Client: A histidine on a strand of NapD, a chaperone from Marinobacter, sits in the site this antibody Fv is modelled against. What suits the surface around it?

The target sequence: MPEQCHIASLLVHVRPDASQGLMDYLAAHRDIEVHAASPEGKLVLVVERSRPDGITDALEQLAGQPGVVNCVLIYHESMTAMEGDQVLTGSAGAPAA

The starting design: VH: EVQLVESGGGLVQPGGSLRLSCAASGFTSSYSVYHWVRQAPGKGLEWVASIKTYNGNTYYADSVKGRFTISADTSKNTAYLQMNSLRAEDTAVYYCARRPLSLDPELQQPYWGQGTLVTVSS VL: DIQMTQSPSSLSASVGDRVTITCRASQSIIFRLAWYQQKPGKAPKLLIYSASTLASGVPSRFSGSRSGTDFTLTISSLQPEDFATYYCQQDRRGRLTFGQGTKVEIK

Computed backbone of the complex, before any changes:
């Protein structure tokens, strides 16, 4: 079967006093990029996985981390890596580089 | 007023070493991603290395891996590029770029320094 | 690494012309593409990020688009200050690759 690529942007709200602990946890997860962070504990994360359950797994793992108040998917795109890009026109909300 | 100032460039013999600095000032956030990007005379832009200051993760172009080391000191708002085993093909202007980790899209854009020249010649 | 093939390598144009520059990625980069402008002796300036989003302070005559692994920078009506070299840049998975550059010159 062709390998798939799933990319998602997540909005995570963590209590400010737990924010550094979450970032330390994410250091070991190089497939999760911290794209933006605020002093109030809002993080925008970008996750790339080969299977759709990998995005769900990431959401569950993040929701279970100390101090996480909320973790939501804000953008998801999938494609077949071997067959090229099948992005729908009007996909939106991608984080800046 | 945001500034990035590169320093440490100069003339060095093949096999020599240099350390470049990128001093950042005027930023409100300590979290960022630093990039080193070089440009050989008359040539295009080439990415060299990156560091994410929030977790210390580093990334290197294959052409410099094992010879160059990127680092950052967040207390000084400064990134460094240690360049060892220099070769003539490393001759370039070295630019530092810094992208703040801000939720505000206007503040997320990368800032660039003016570059510092490294010349590797016998 | 992902290769970025940029074309043309140079072009000559007059003020007021519509200019189109393309980049092709060697594999999917999704939307992770930026366009930069560089003038001689100056640092690169970001024009477009995420394939089609205009950077702050960039004139609306600049636009970007994506079709699969093909990306296009368009200048709708070239101005005197637009004579420069343009680069595309991908950043998927923390690694950056630039296209070879396109020099836009006065005809």
């Amino acid at each position: 079967m062709p390998e798939q690529c799933h990319i998602a942007s997540l909005l995570v709200h963590v209590r400010p006093d737990a924010s550094q602990g979450l970032m330390d946890y994410l250091a070991a997860h190089r497939d999760i990029e911290v794209h933006a962070a605020s002093p109030e504990g809002k993080l925008v994360l970008v996750v790339e996985r080969s299977r759709p359950d990998g995005i769900t797994d990431a959401l569950e793992q993040l929701a279970g981390q100390p101090g996480v108040v909320n973790c939501v998917l804000i953008y998801h795109e999938s494609m077949t890596a071997m067959e090229g890009d099948q992005v729908l026109t009007g996909s939106a909300g991608a984080p800046a580089a | 007023e945001v500034q990035l100032v590169e320093s440490g460039g100069g003339l060095v013999q093949p096999g020599g070493s240099l350390r470049l600095s990128c001093a950042a000032s005027g930023f409100t956030s300590s979290y960022s991603v630093y990039h080193w990007v070089r440009q050989a005379p008359g040539k295009g832009l080439e990415w060299v290395a990156s560091i994410k200051t929030y977790n210390g993760n580093t990334y290197y172009a294959d052409s410099v891996k094992g010879r160059f080391t990127i680092s950052a000191d967040t207390s000084k708002n400064t990134a460094y590029l240690q360049m060892n085993s220099l070769r003539a093909e490393d001759t370039a202007v070295y630019y530092c770029a810094r992208r703040p980790l801000s939720l505000d899209p206007e503040l997320q854009q990368p800032y660039w320094g003016q570059g510092t020249l490294v010349t590797v010649s016998s | 690494d992902i290769q970025m093939t940029q074309s043309p390598s140079s072009l000559s144009a007059s003020v007021g012309d519509r200019v189109t520059i393309t980049c092709r990625a060697s594999q999917s980069i999704i939307f992770r593409l930026a366009w930069y402008q560089q003038k001689p002796g100056k640092a690169p300036k970001l024009l477009i990020y995420s394939a089609s989003t205009l950077a702050s302070g960039v004139p609306s005559r600049f636009s970007g688009s994506r079709s699969g692994t093909d990306f296009t920078l368009t200048i709708s009506s070239l101005q005197p200050e637009d004579f420069a070299t343009y680069y595309c840049q991908q950043d998927r998975r923390g690694r950056l690759t630039f296209g070879q550059g396109t020099k836009v010159e006065i005809k």

Consultant: Every structure here is computed, and every verdict on binding is inferred from those models, with nothing measured. Numbering runs sequentially along each chain, not by an antibody scheme. Each trial is compared with the baseline, the best design so far.

Client: Light-chain Asp91, in CDR-L3, only grazes the target's Ala97. Would D91Y be a gain or a loss for binding?

Consultant: A predicted loss. The tyrosine lies against the target's Pro95, Ala96 and Ala97, but heavy-chain Tyr31 loses its hydrogen bond to target Gln20, and light-chain Arg93 its packing against target Glu48. Contact with a probably mobile chain end may be poor compensation.

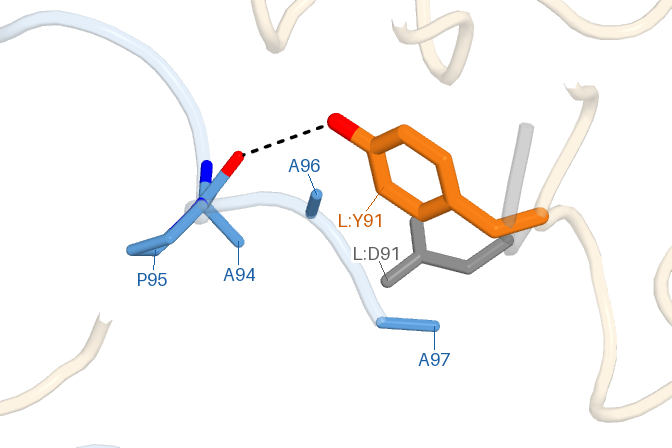
Light-chain D91Y, with the old side chain gray, the new one orange, and target residues Ala94 to Ala97 blue. Throughout, dashed lines are the polar contacts of just the one model drawn; the description keeps to bonds found in a majority of the models.

Client: Heavy-chain Asn55, in CDR-H2, rests against Ala27 on a target helix. Does N55A strengthen the binder's hold?

Consultant: No, predicted binding stays roughly where it was. Alanine just brushes the target's Gln20, Met23 and Ala27, while the backbone of heavy-chain Tyr54 gains a hydrogen bond to that glutamine. The asparagine's amide seems dispensable.

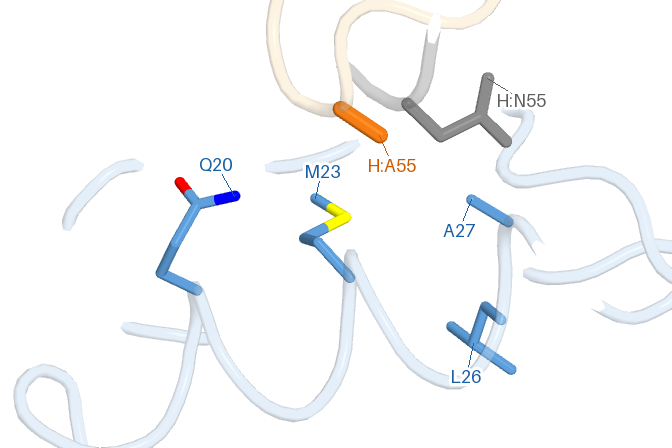
Heavy-chain N55A with target Gln20, Met23, Leu26 and Ala27.

Client: Light-chain Phe31, in CDR-L1, packs against the target's Tyr75 and Ala94. How would you categorise F31L?

Consultant: Affinity-neutral, as modelled. Leucine makes only glancing contact with those two and target Glu77, which suggests the aromatic packing contributes little in this baseline.

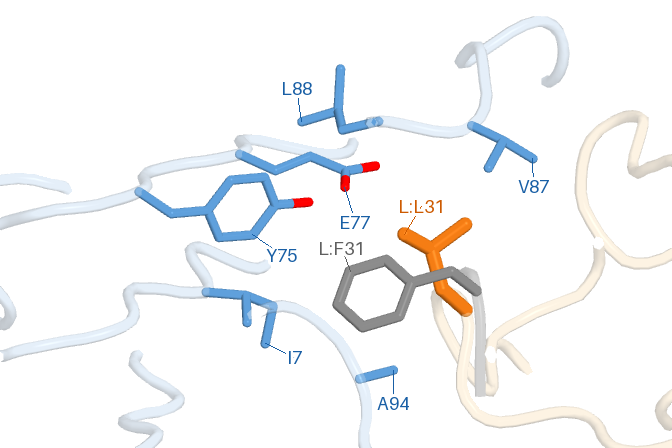
Light-chain F31L with target residues including Tyr75, Glu77 and Ala94.

Client: Heavy-chain Arg99, in CDR-H3, hydrogen-bonds to the target backbone at His35 and Ala97, and also leans on Ala97. Would R99K count as affinity-maturing?

Consultant: No, predicted affinity stays flat. Lysine hardly reaches either residue, and heavy-chain Tyr31 trades its bond to target Gln20 for packing against target Ala37. A long, positive side chain may be enough here.

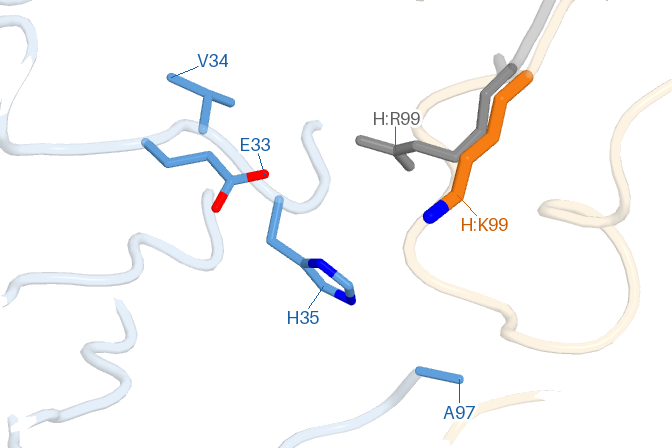
Heavy-chain R99K with target Glu33, Val34, His35 and Ala97.

Client: Heavy-chain Tyr54, in CDR-H2, sits against the target's Val34 and hydrogen-bonds to its backbone. Is Y54F a gain or a loss?

Consultant: A loss, by prediction. The ring settles among the target's Met23, Val34, Ala37 and Leu43, but without a hydroxyl it cannot make that bond, and heavy-chain Tyr31 lets go of target Gln20. The Val34 backbone probably needs a polar partner, which extra packing does not replace.

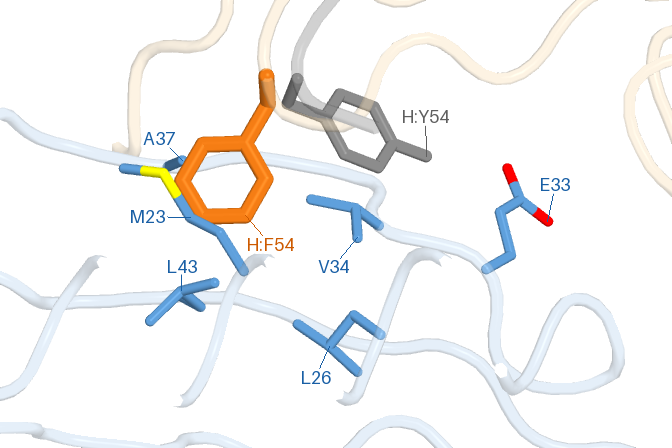
Heavy-chain Y54F with target residues including Met23, Val34, Ala37 and Leu43.

Client: Back to heavy-chain Asn55, against target Ala27. Does N55K strengthen binding?

Consultant: No, binding is predicted to get much weaker. The binder cannot be placed reliably, so there are no contacts to interpret. Since alanine is tolerated, lysine's length or charge may be unwelcome beside the helix.

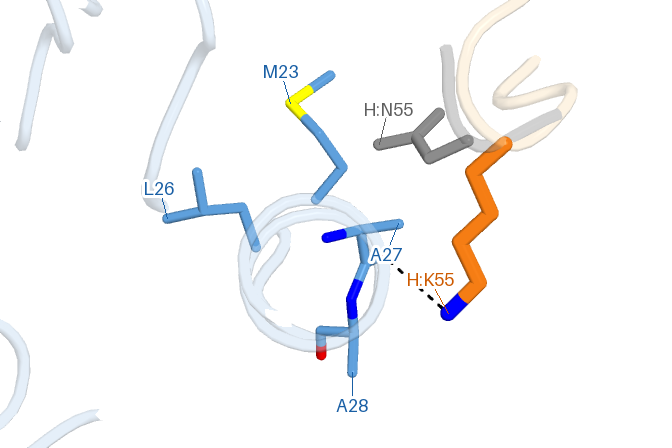
Heavy-chain N55K with target Met23, Leu26, Ala27 and Ala28.

Client: Light-chain Ile29, in CDR-L1, has no consistent contact with the target. Is I29F affinity-enhancing, affinity-reducing or affinity-neutral?

Consultant: Affinity-enhancing in the predictions, and it joins the baseline. Phenylalanine reaches the target's Cys5, Ile7 and Met79, and the binder shifts. Light-chain Ile30 leaves Ile7, and light-chain Asp91 comes near the like-charged target Glu33. Heavy-chain Asn57 now meets target Ala27, and the backbone of heavy-chain Tyr54 bonds to target Gln20. The likely benefit is that the larger ring covers a hydrophobic patch on the strands that isoleucine at this position misses.

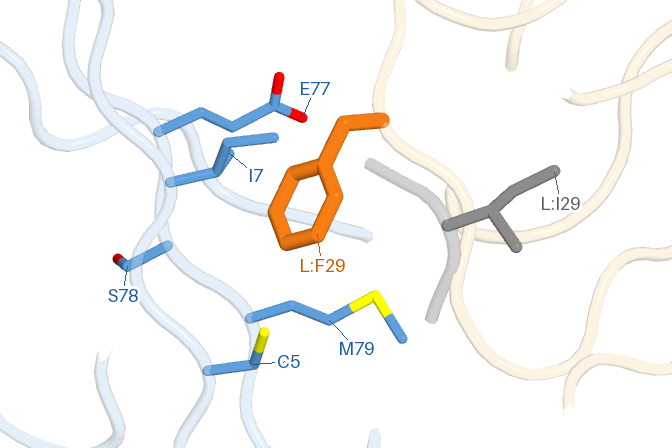
Light-chain I29F, the old binder laid onto the new pose, with target residues including Cys5, Ile7 and Met79.

Client: Heavy-chain Tyr54 now touches the target's Met23 and Val34, with hydrogen bonds to Gln20 and the Val34 backbone. Would Y54K mature affinity?

Consultant: No, it sharply erodes predicted affinity, and no trustworthy arrangement of the complex emerges. One possibility is that a positive charge sits badly between hydrophobic target residues and the nearby heavy-chain Lys52.

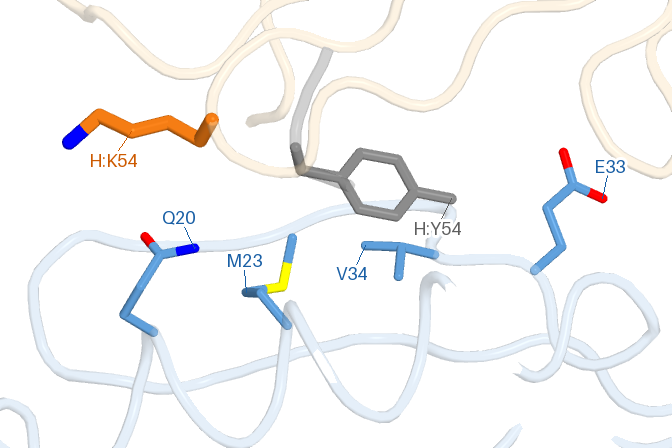
Heavy-chain Y54K with target Gln20, Met23, Glu33 and Val34.

Client: Light-chain Ile30 now just skims the target's Tyr75 and Glu77. Would I30R be a gain or a loss?

Consultant: Neither one, as computed. Arginine only brushes Glu77 and forms no salt bridge. Merely placing opposite charges near each other seems to achieve little.

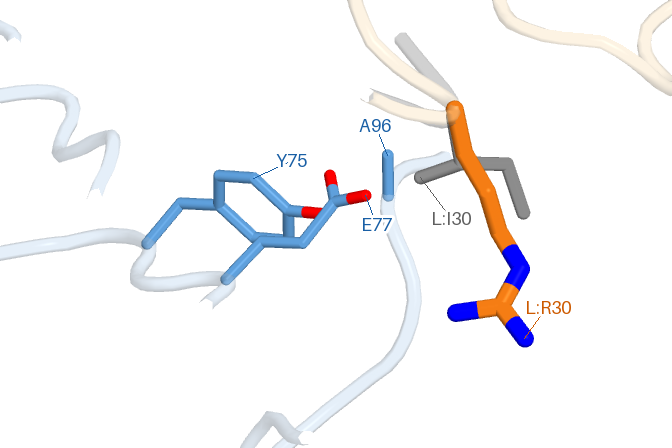
Light-chain I30R with target Tyr75, Glu77 and Ala96.

Client: Heavy-chain Leu103, in CDR-H3, lies against the target's Ala36, Ser38 and Lys42. Does L103I tighten the hold?

Consultant: No, modelled binding is about the same. Isoleucine keeps those contacts and adds target Ala37, while heavy-chain Tyr54 and Asn57 lose their links to target Gln20 and Ala27, respectively. Either branched hydrophobic side chain appears to fit.

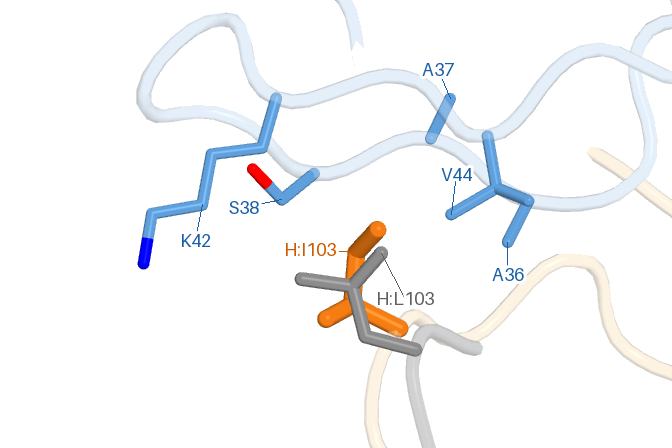
Heavy-chain L103I with target Ala36, Ala37, Ser38, Lys42 and Val44.

Client: In this baseline, heavy-chain Arg99 hydrogen-bonds to the backbone of target His35. How would you categorise R99H?

Consultant: Strongly affinity-reducing, by prediction. Histidine finds no lasting contact and the binder moves. Some contacts form elsewhere, but the losses include heavy-chain Tyr54's bond to target Val34 and heavy-chain Leu101's packing against target Ala36. Shorter and mostly uncharged, histidine probably lacks what arginine and lysine share.

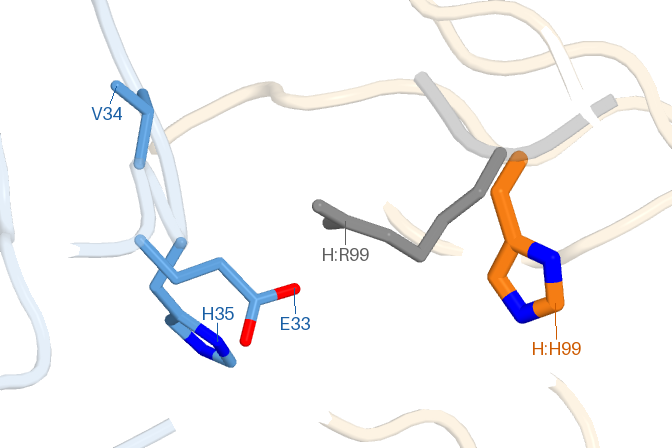
Heavy-chain R99H with target Glu33, Val34 and His35.

Client: Would R99Q, replacing that same heavy-chain partner of the target's His35 backbone, be an affinity-maturing substitution?

Consultant: No, expected affinity falls steeply. Glutamine makes no stable contact, the pose changes, and CDR-H2 loses bonds to the target's Gln20 and Ala27. Heavy-chain Gln108 picks up the His35 backbone instead, so that bond alone seems insufficient. Positive charge near target Glu33 may matter too.

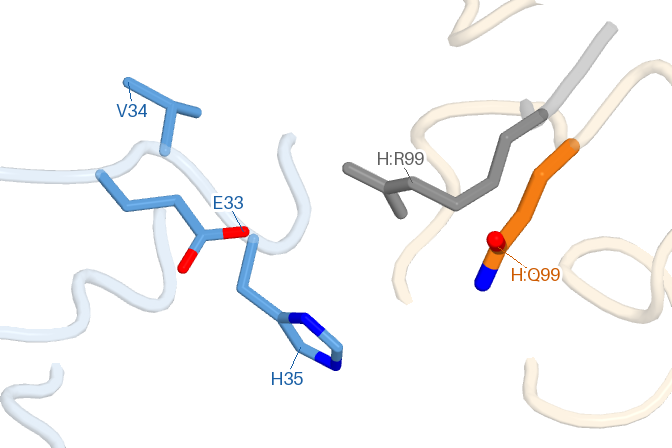
Heavy-chain R99Q with target Glu33, Val34 and His35.

Client: Heavy-chain Tyr54 still contacts the target's Gln20, Met23 and Val34, including the Val34 backbone. Is Y54D a gain or a loss?

Consultant: Neither, in the predictions. Aspartate scarcely meets Met23 and Val34, and contacts with target Gln20 and Ala27 disappear. However, the binder shifts and heavy-chain Lys52 takes over the bond to the Val34 backbone. That replacement may explain why aspartate is tolerated when phenylalanine is not.

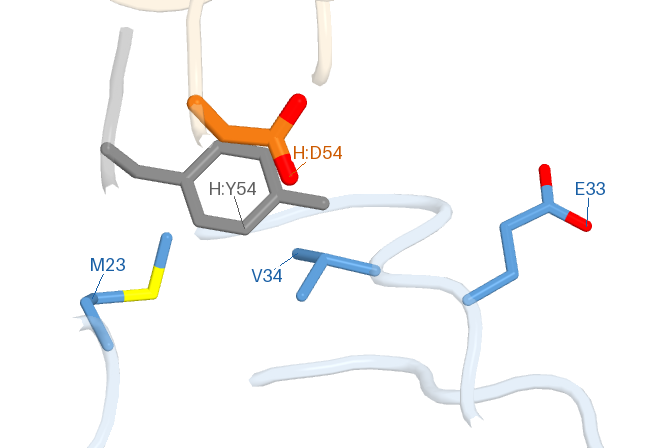
Heavy-chain Y54D with target Met23, Glu33 and Val34.

Client: Light-chain Ser28, in CDR-L1, lightly touches target Met79. Does S28T strengthen binding?

Consultant: No, computed binding hardly moves. Threonine grazes the target's Met79 and Leu88, so its extra methyl group probably buries little surface.

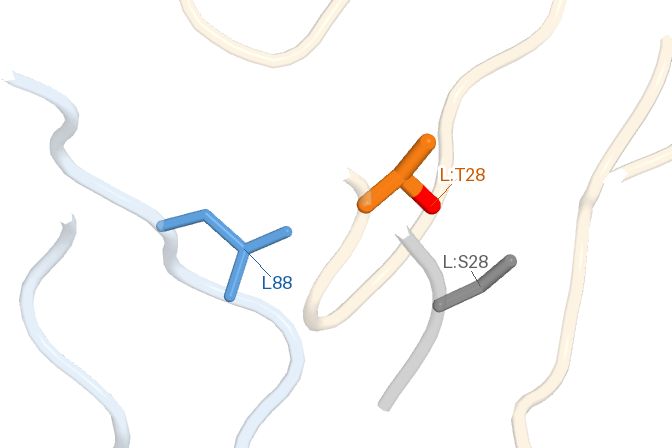
Light-chain S28T with target Leu88.

Client: Heavy-chain Lys52, in CDR-H2, makes only marginal contact with target Glu33 in the baseline. Which category does K52N fall into?

Consultant: Affinity-enhancing, as modelled, and it is carried forward with light-chain I29F. Asparagine hydrogen-bonds to the backbone of target Val34. In the shifted pose, heavy-chain Tyr54 gives up that bond and adds packing against target Ala37 and Leu43. Heavy-chain Arg99 gains a bond to the side chain of target His35, while the bonds to target Gln20 go. The short amide plausibly satisfies the strand's backbone, freeing the tyrosine to settle into the hydrophobic patch.

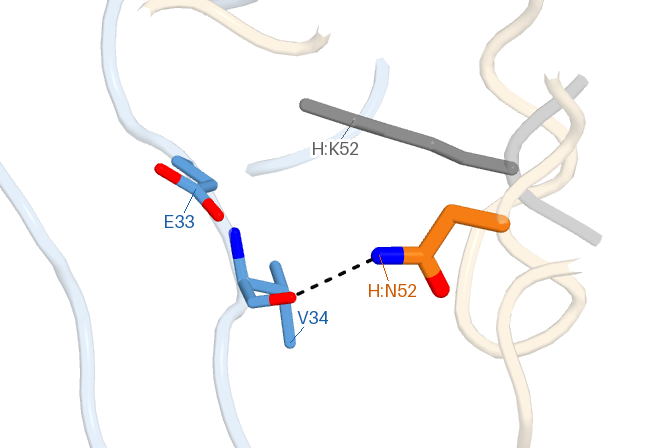
Heavy-chain K52N with target Glu33 and Val34.

Client: Heavy-chain Tyr54 now nestles among the target's Met23, Val34, Ala37 and Leu43. Would Y54D mature affinity on this baseline?

Consultant: No, it erodes predicted affinity severely. Aspartate only skims that patch, the binder moves, and heavy-chain Arg99 loses its bond to the target's His35 side chain. Position 54 now seems to serve mainly for hydrophobic packing, and there is no heavy-chain Lys52 to offset a negative charge. A substitution tolerated on one baseline can be costly on another.

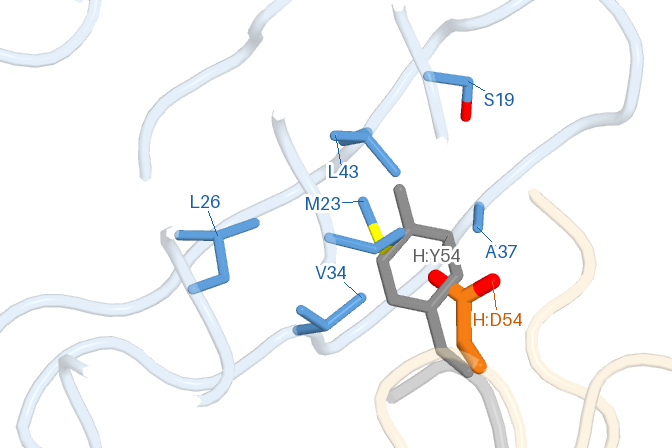
Heavy-chain Y54D with target residues including Met23, Val34, Ala37 and Leu43.

Client: Heavy-chain Arg99 now bonds to both the backbone and the side chain of target His35. Is R99Q a gain or a loss here?

Consultant: A predicted loss, though milder than on the earlier baseline. Glutamine again has no steady partner. The pose shifts and brings contacts elsewhere with the target's Arg30, Glu48 and Pro95, which apparently cannot make up for arginine's reach and charge.

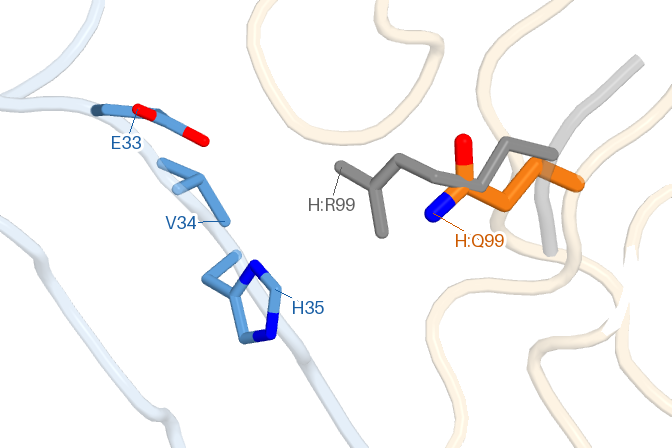
Heavy-chain R99Q beside target Glu33, Val34 and His35.

Client: Heavy-chain Pro105, in CDR-H3, has no persistent target contact. Does P105F strengthen the hold?

Consultant: No, expected binding stays about level. Phenylalanine packs against the target's His35 and Val44, and heavy-chain Gln108 gains contacts with His35 as the binder shifts. But heavy-chain Arg99 loses its bond to that histidine's side chain, and light-chain Phe31 comes off target Tyr75. The gains and losses may cancel.

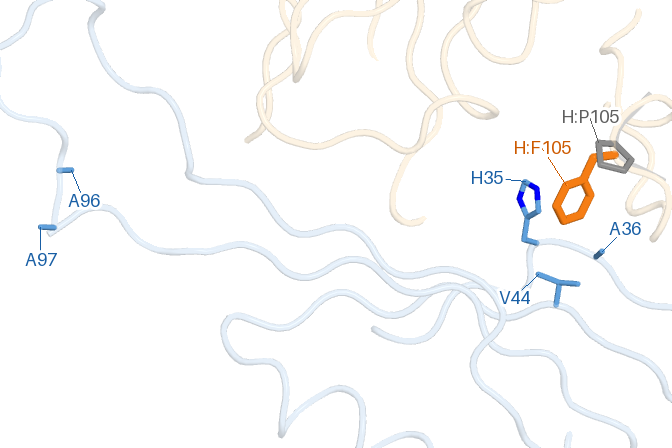
Heavy-chain P105F with target residues including His35, Ala36 and Val44.

Client: Which design comes out best overall?

Consultant: The one carrying light-chain I29F and heavy-chain K52N. This I29F/K52N design is predicted to bind far better than the start, and its interface is modelled with confidence.

Its sequence: VH: EVQLVESGGGLVQPGGSLRLSCAASGFTSSYSVYHWVRQAPGKGLEWVASINTYNGNTYYADSVKGRFTISADTSKNTAYLQMNSLRAEDTAVYYCARRPLSLDPELQQPYWGQGTLVTVSS VL: DIQMTQSPSSLSASVGDRVTITCRASQSFIFRLAWYQQKPGKAPKLLIYSASTLASGVPSRFSGSRSGTDFTLTISSLQPEDFATYYCQQDRRGRLTFGQGTKVEIK

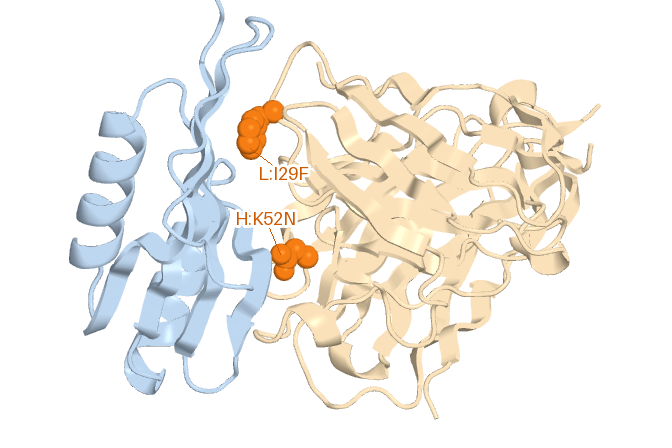
The whole final complex, with the target pale blue, the binder pale orange, and side chains that differ from the start as orange spheres.

Client: So what does this target want from a binder?

Consultant: The predictions favor hydrogen bonds to the target strand at Val34 and His35, with hydrophobic packing on either side. In the heavy chain, that means a short amide at 52, a tyrosine ring at 54 against the target's Met23, Val34, Ala37 and Leu43, and a long, positive side chain at 99. Leucine or isoleucine suits heavy-chain position 103.

In the light chain, they favor an aromatic ring at 29, over the target's Ile7 and Met79. Salt bridges also join light-chain Arg32 to target Glu33, light-chain Arg66 to target Glu77, and light-chain Arg92 and Arg93 to target Glu48, though no trial tests their worth.

They disfavor lysine at heavy-chain 54 or 55, histidine or glutamine at heavy-chain 99, and tyrosine at light-chain 91, reaching for the target's tail. They also argue against leaving the target's Val34 backbone without a partner, or trading the heavy-chain Tyr54 ring for aspartate once Asn52 is in place.